# Nanobody recognition of a liverwort SKP1 component

The target was the SKP1 component POZ domain-containing protein of Marchantia polymorpha.

Target sequence: MDTEYTLKSGDGKMFEVGMEVVSHCQLLQFVIEDTCSSLIPTPMVNGETLRDFIKLAKAMDSHPEICKEYLLNVDLPILVQLIAAADYLICTKFLELAVKVANDRVSEESCLDMLNKHLSPSRSGHYANILVEMRSMKV

Starting nanobody, numbered sequentially rather than by an antibody scheme: QVQLQESGGGLVQAGGSLRLSCKASGIILRLGHVTWYRQAPGKERELVALIFSDDITATVDSVKGRFTISRDNVQNTVYLEMNNLKPEDTAVYYCNADIYETGLEYWGQGTQVTVSS

The two are predicted to dock like this:
Amino acid sequence: MDTEYTLKSGDGKMFEVGMEVVSHCQLLQFVIEDTCSSLIPTPMVNGETLRDFIKLAKAMDSHPEICKEYLLNVDLPILVQLIAAADYLICTKFLELAVKVANDRVSEESCLDMLNKHLSPSRSGHYANILVEMRSMKV
Amino acid sequence: QVQLQESGGGLVQAGGSLRLSCKASGIILRLGHVTWYRQAPGKERELVALIFSDDITATVDSVKGRFTISRDNVQNTVYLEMNNLKPEDTAVYYCNADIYETGLEYWGQGTQVTVSS
Repeated sequence: MDTEYTLKSGDGKMFEVGMEVVSHCQLLQFVIEDTCSSLIPTPMVNGETLRDFIKLAKAMDSHPEICKEYLLNVDLPILVQLIAAADYLICTKFLELAVKVANDRVSEESCLDMLNKHLSPSRSGHYANILVEMRSMKV
Repeated sequence: QVQLQESGGGLVQAGGSLRLSCKASGIILRLGHVTWYRQAPGKERELVALIFSDDITATVDSVKGRFTISRDNVQNTVYLEMNNLKPEDTAVYYCNADIYETGLEYWGQGTQVTVSS
């Protein structure tokens, strides 16, 4: 809140964020600890995705229903970009929500294909297992 | 020279309706995320409703079904339609715009909504 950091997107856009965003993102926390810089490059996330992610992250703790409602209605390519951004930034709480929303919106095959294409192998395997368990419990 | 101006607040009895407006100059609201916040005396500012640049809307659970956010791109204005108002909705309502091209947030001055029982 009193401490501000600047995120630089892959296409060079600048966004000021506080701990309410940084606290969700383990990558940002690691970079802050390892450097003395308040400027944090996030080259794998374009400016539009980063703007959307920041807005959603600010609401995640107090109003996760805002995040869920957006993720349920956003175009699928944008949802995929947000999932990839959350994976890159190591934002476990957001990533879990976004993957669950993807599971509700698309077939299991499409969701698993998306996870394999856009998440790290260890993370994609983790969420793929969770999704399989969730779908086997539906009647 | 960017300005957000809220209007439409006032005093209304419980169960009543109000329509808040957030009119912008110097920026184009269609290009940003626009959020309504509210702040009651002695409380922290809280999110109420949000319209994204792609026109997707979201509202918090406490006002879901009663409040609707919308955008008029011709008038460069965002609205908050508030129905079935309750005394708990009494607050100063603020408009916030988060514009991609500038990377900046903009705030209005607020408009008072008072709901009497």

All structures and binding outcomes were computed, not measured.

## CDR1, CDR2 and the target's helices

The first step changed the binder's histidine 33 to leucine and alanine 58 to lysine, and came out far behind the starting template in the prediction. No reliable binding arrangement emerged. Leucine could not supply His33's hydrogen bonds to target Arg51 and Asp52, and lysine may have crowded Ala58's place against target Ile66 and Glu69.

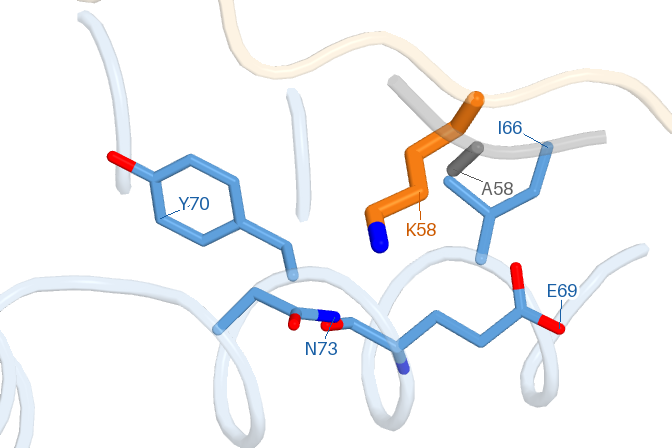
Alanine 58 to lysine near target Ile66, Glu69, Tyr70 and Asn73, with the old side chain gray, the new orange and target residues blue. The close-ups each come from a single predicted structure, whose polar contacts are dashed; some don't hold up in repeat predictions, and the text doesn't count them.

Replacing leucine 50 with phenylalanine and serine 53 with aspartate put the design behind in the prediction, with its placement uncertain. In CDR2, Leu50 had rested against target Lys55 and Ser53 had hydrogen-bonded to target Arg51. Either added bulk or altered hydrogen bonding could have been responsible.

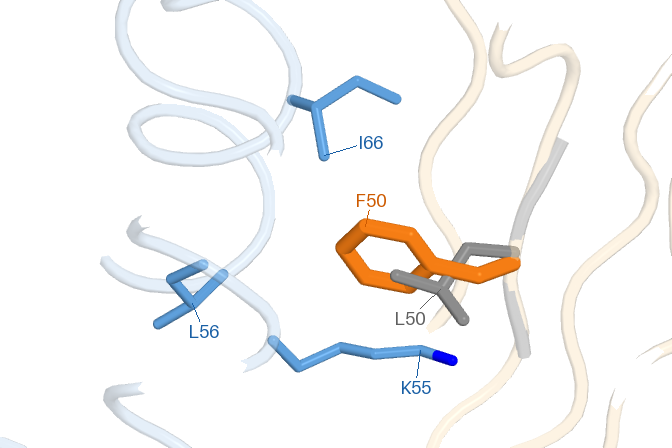
Leucine 50 to phenylalanine beside target Lys55, Leu56 and Ile66.

With histidine 33 changed to asparagine and isoleucine 99 to aspartate, the design came out ahead in the prediction and became the template. The smaller, still polar Asn33 kept the hydrogen bond to target Asp52 and the contact with Lys55, but let go of Arg51. Position 99 in CDR3 had no persistent contact before or after, so the contacts did not explain the gain.

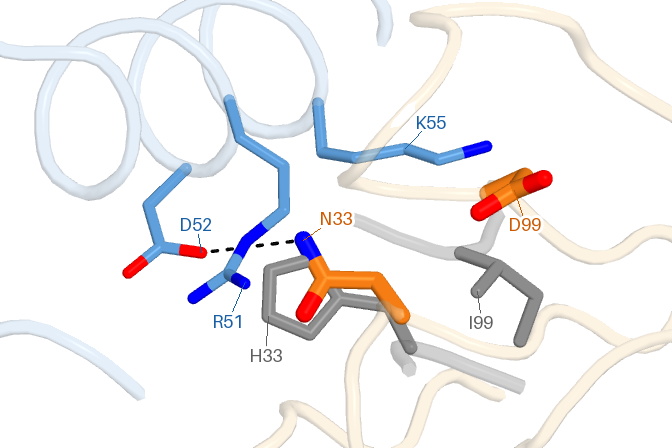
Histidine 33 to asparagine and isoleucine 99 to aspartate, with target Arg51, Asp52 and Lys55.

The next step combined asparagine 33 to glutamate, aspartate 54 to serine, isoleucine 56 to methionine and alanine 58 to glycine. It came out behind in the prediction. Glu33 placed a negative charge near target Asp52, probably a poor trade for a hydrogen bond. Ser54 lost the hydrogen bond to target Tyr70 and Gly58 only grazed target Ile66, although Met56 kept isoleucine's partners.

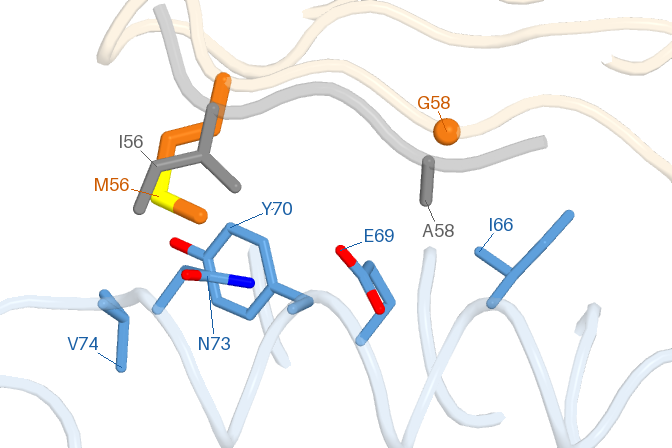
Isoleucine 56 to methionine and alanine 58 to glycine, with target Ile66, Glu69, Tyr70, Asn73 and Val74.

## CDR3 and the junction of strands and helix

Threonine 57 to arginine, aspartate 98 to tyrosine, threonine 102 to tyrosine and glycine 103 to phenylalanine together came out far behind in the prediction. The original residues had only brushed the target, with binder Asp98 near Arg51 and Lys55, and binder Gly103 along the strand at Met14 to Glu16. So much added bulk may not have fitted, and no dependable complex was modelled.

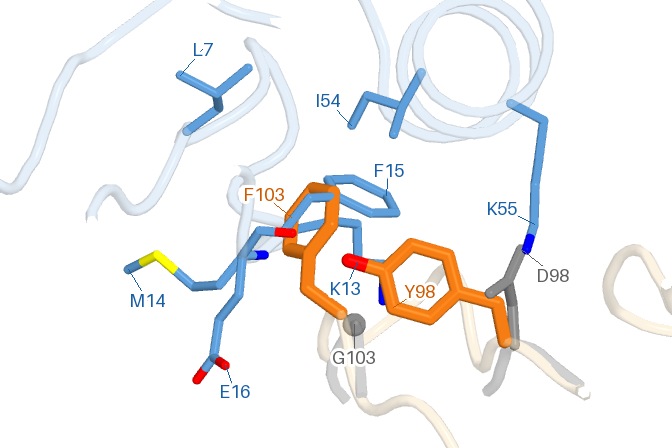
Glycine 103 to phenylalanine and aspartate 98 to tyrosine, laid onto the earlier pose, with target Leu7, Lys13, Met14, Phe15, Glu16, Ile54 and Lys55.

Changing threonine 35 to tryptophan and tyrosine 100 to aspartate left the design far behind in the prediction, without a credible placement. The binder's Tyr100 had lain against target Lys13, Phe15, Gly47, Glu48 and Arg51, a broad surface that aspartate could hardly cover. Tryptophan may also have been too large for Thr35's position near target Lys55.

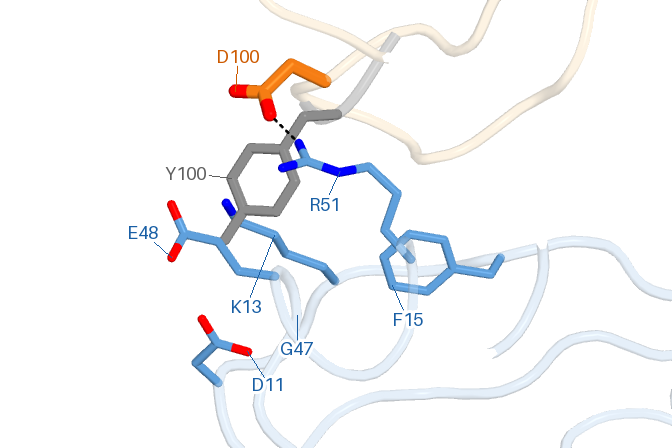
Tyrosine 100 to aspartate among target Asp11, Lys13, Phe15, Gly47, Glu48 and Arg51.

Alanine 58 to lysine, now paired with tyrosine 100 to valine, also came out far behind in the prediction. The binding arrangement was again unresolved. Valine was hydrophobic but probably too short to replace the ring, though Lys58 in the binder could equally have disrupted the fit at target Ile66.

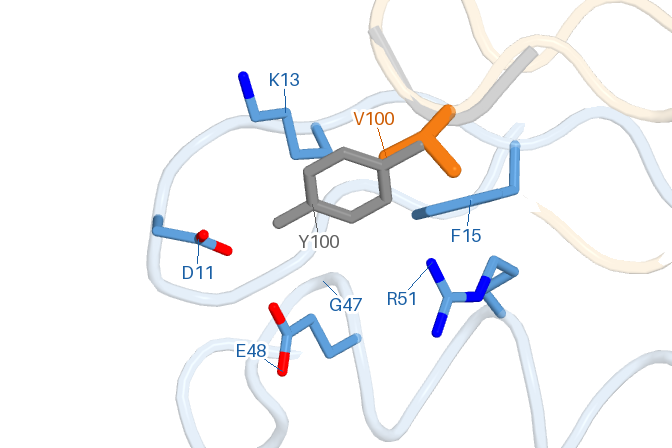
Tyrosine 100 to valine, laid onto the earlier pose, with target Asp11, Lys13, Phe15, Gly47, Glu48 and Arg51.

Threonine 35 to glutamate with glycine 103 to tyrosine came out about level in the prediction, and the template was retained. Glu35 turned a glancing contact with target Lys55 into a salt bridge, and Tyr103 settled against target Lys13, Phe15 and Arg51. The binder's Tyr100, however, lost Lys13, Gly47 and Glu48, so gains and losses may have cancelled.

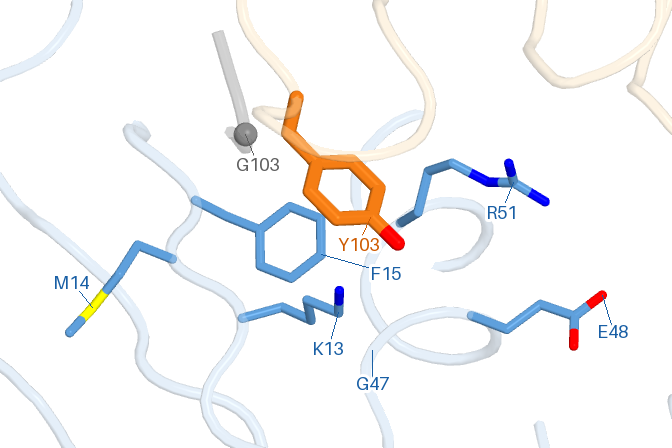
Glycine 103 to tyrosine beside target Lys13, Met14, Phe15, Gly47, Glu48 and Arg51.

## The Tyr70 patch and the CDR1 rim

The single replacement of phenylalanine 52 by lysine came out far behind in the prediction. This CDR2 ring had nestled against target Asp52, Leu56 and Tyr70. The nanobody now adopted a different pose, with Lys52 forming a salt bridge and a hydrogen bond to target Asp87. The ring had apparently anchored the original arrangement.

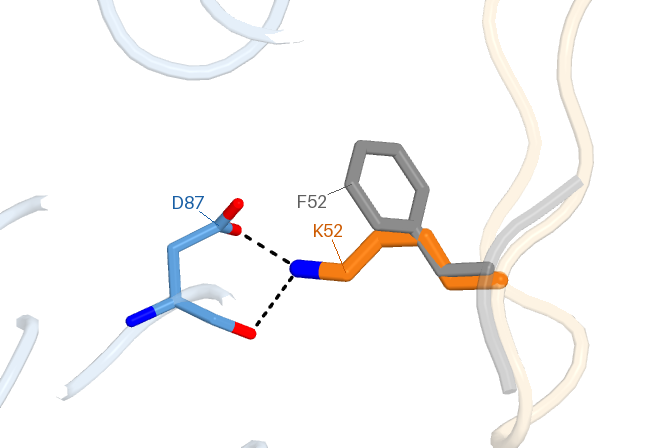
Phenylalanine 52 to lysine near target Asp87, with the old binder laid onto the new pose.

Arginine 30 to glycine finished roughly even with the template in the prediction and was not kept. Neither residue held a lasting contact from this CDR1 position. The binder's Tyr100 again lost target Lys13, Gly47 and Glu48, suggesting that this shift did not require a competing ring at 103.

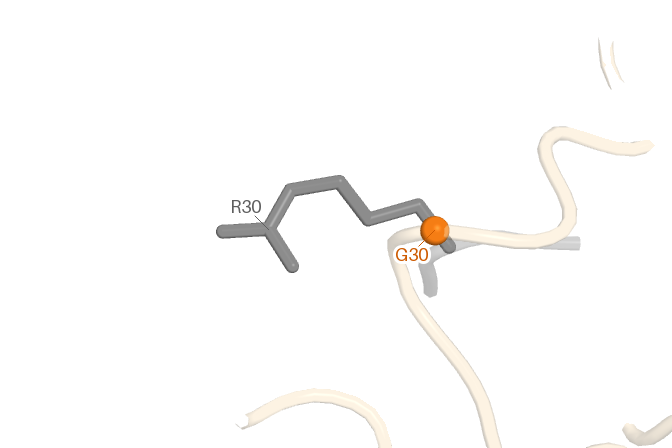
Arginine 30 to glycine, with no target residue close enough to be drawn.

When asparagine 33 became serine and phenylalanine 52 became threonine, the design came out far behind in the prediction and could not be placed with confidence. Serine may have been too short to bond with target Asp52, while threonine offered little surface to target Leu56 and Tyr70.

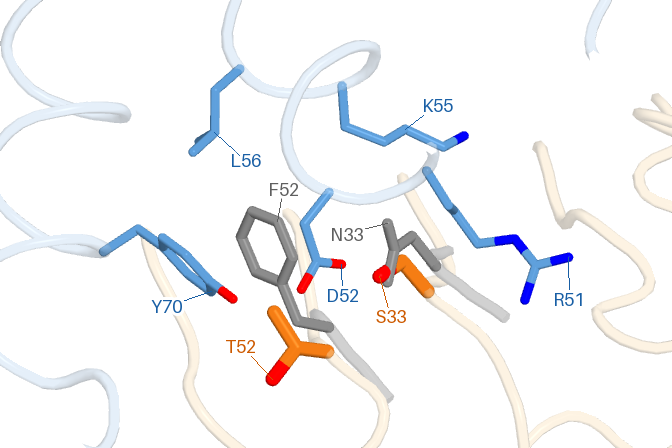
Asparagine 33 to serine and phenylalanine 52 to threonine, with target Arg51, Asp52, Lys55, Leu56 and Tyr70.

Isoleucine 56 to phenylalanine, alone, came out far behind in the prediction. The ring kept target Tyr70 and Asn73 but exchanged Val74 for Glu69. The binder also lost hydrogen bonds from Asp54 to Tyr70 and from the Asp61 backbone to Glu65, along with Ala58's contact with Glu69. The ring seemed to have displaced its neighbours.

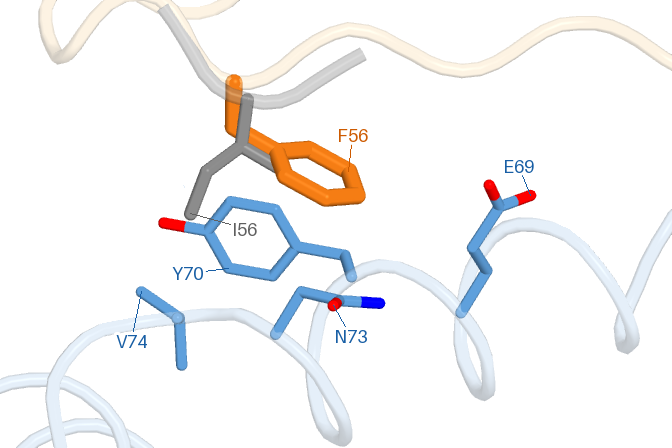
Isoleucine 56 to phenylalanine against target Glu69, Tyr70, Asn73 and Val74.

A step joining leucine 50 to arginine, phenylalanine 52 to threonine, threonine 59 to isoleucine and glycine 103 to serine ended far behind in the prediction. No trustworthy complex resulted. Losing the binder's Phe52 ring was a plausible cause, as was bringing Arg50 near target Ile66 and the positive Lys55. Binder positions 59 and 103 had made only light contact.

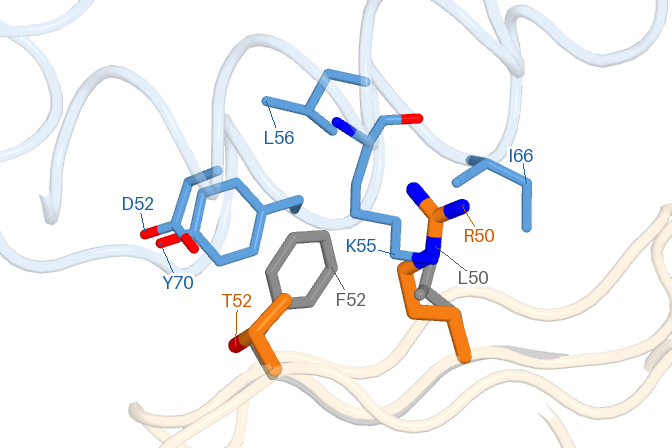
Phenylalanine 52 to threonine and leucine 50 to arginine, laid onto the earlier pose, with target Asp52, Lys55, Leu56, Ile66 and Tyr70.

## The loops around Arg51 and Glu16

Leucine 31 to isoleucine came out ahead in the prediction and gave a new template. Both residues hydrogen-bonded to target Arg51 through their backbone, while binder Tyr100 gained a hydrogen bond to the backbone of target Glu48. The effect was presumably indirect, perhaps through a change in how the loops sat.

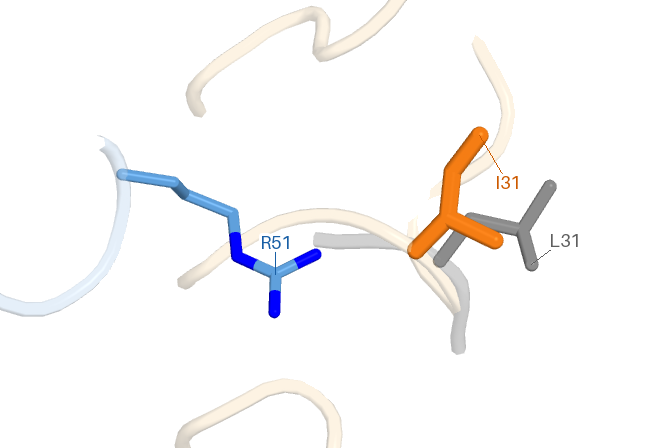
Leucine 31 to isoleucine beside target Arg51.

Returning isoleucine 31 to leucine, alongside valine 34 to threonine, phenylalanine 52 to leucine and tyrosine 100 to leucine, put the design far behind in the prediction. Binder position 31 kept its backbone bond, and 34 stayed off the interface. Leu52 lost target Leu56, and Leu100 lost target Lys13, Phe15 and the Glu48 hydrogen bond. Leucine appeared too small to stand in for the rings, though the reversal at 31 probably contributed.

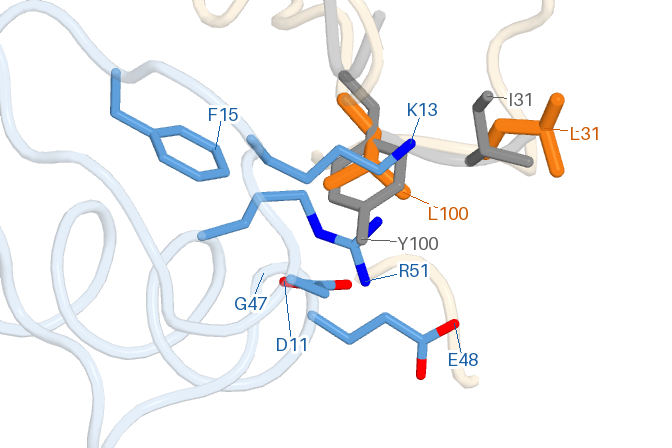
Tyrosine 100 to leucine and isoleucine 31 to leucine, with target Asp11, Lys13, Phe15, Gly47, Glu48 and Arg51.

Aspartate 55 to glycine, isoleucine 56 to valine, aspartate 98 to leucine and leucine 104 to arginine came out ahead in the prediction, and all entered the template. Leu98 traded a salt bridge with target Lys55 for packing against Arg51, Ile54 and Lys55, whose carbon chains could suit a hydrophobic partner. Arg104 added a salt bridge to the existing contact with target Glu16. Val56 kept target Tyr70 and Asn73 but released Val74, and binder position 55 remained out of contact.

Elsewhere, binder Asn33 and Thr35 gained hydrogen bonds to the target's Arg51 backbone and Lys55, respectively, while those from Ser53 and Tyr100 were lost. No single replacement could be credited.

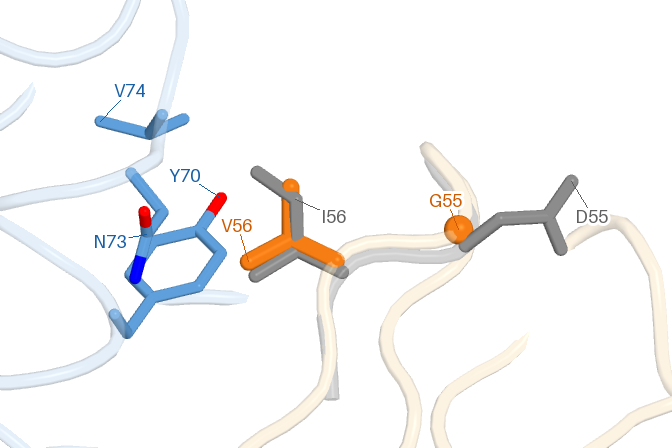
Isoleucine 56 to valine and aspartate 55 to glycine, with target Tyr70, Asn73 and Val74.

Arginine 104 to proline came out far behind in the prediction, with no convincing placement. It removed the salt bridge to target Glu16, but earlier templates had managed with leucine there. Proline's rigid backbone may therefore have distorted CDR3, where neighbouring Gly103 had hydrogen-bonded to the Glu16 backbone.

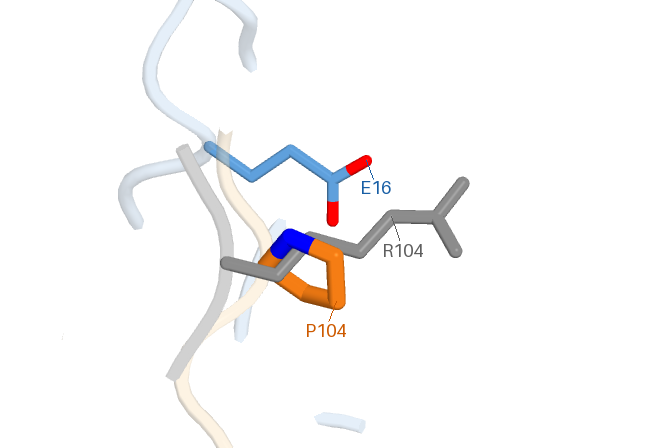
Arginine 104 to proline beside target Glu16.

## What the target wants

The best design carried Ile31, Asn33, Gly55, Val56, Leu98, Asp99 and Arg104. It came out far ahead of the starting nanobody in the prediction, with a confidently modelled interface.

Final sequence: QVQLQESGGGLVQAGGSLRLSCKASGIILRIGNVTWYRQAPGKERELVALIFSDGVTATVDSVKGRFTISRDNVQNTVYLEMNNLKPEDTAVYYCNALDYETGREYWGQGTQVTVSS

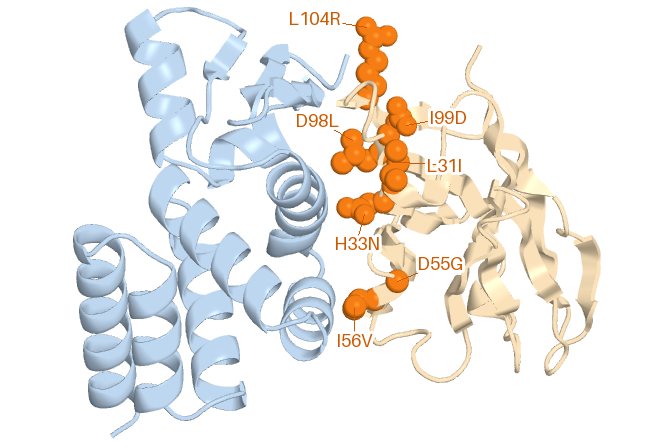
The final complex, with the target pale blue, the binder pale orange and side chains that differ from the start as orange spheres.

The predictions favored two aromatic anchors on the binder: Phe52 against target Leu56 and Tyr70, and Tyr100 between the target's Lys13–Phe15 strand and its Gly47–Arg51 helix. Around target Arg51, Asp52 and Lys55, they favored isoleucine at binder position 31 and, within combined steps, a neutral hydrogen-bonding side chain at 33 and leucine at 98. Compact aliphatic residues at binder positions 56 and 58 suited the Ile66–Asn73 surface, with binder Asp54 bonding to Tyr70. At the edges, binder Lys64, Glu101, Arg104 and Glu105 complemented target Glu69, Lys13, Glu16 and Lys58, respectively.

The clearest predicted liabilities in the binder were lysine at 52, phenylalanine at 56 and proline at 104. Combined steps also argued against losing either aromatic ring, lysine at 58 and a negative charge at 33, facing target Asp52.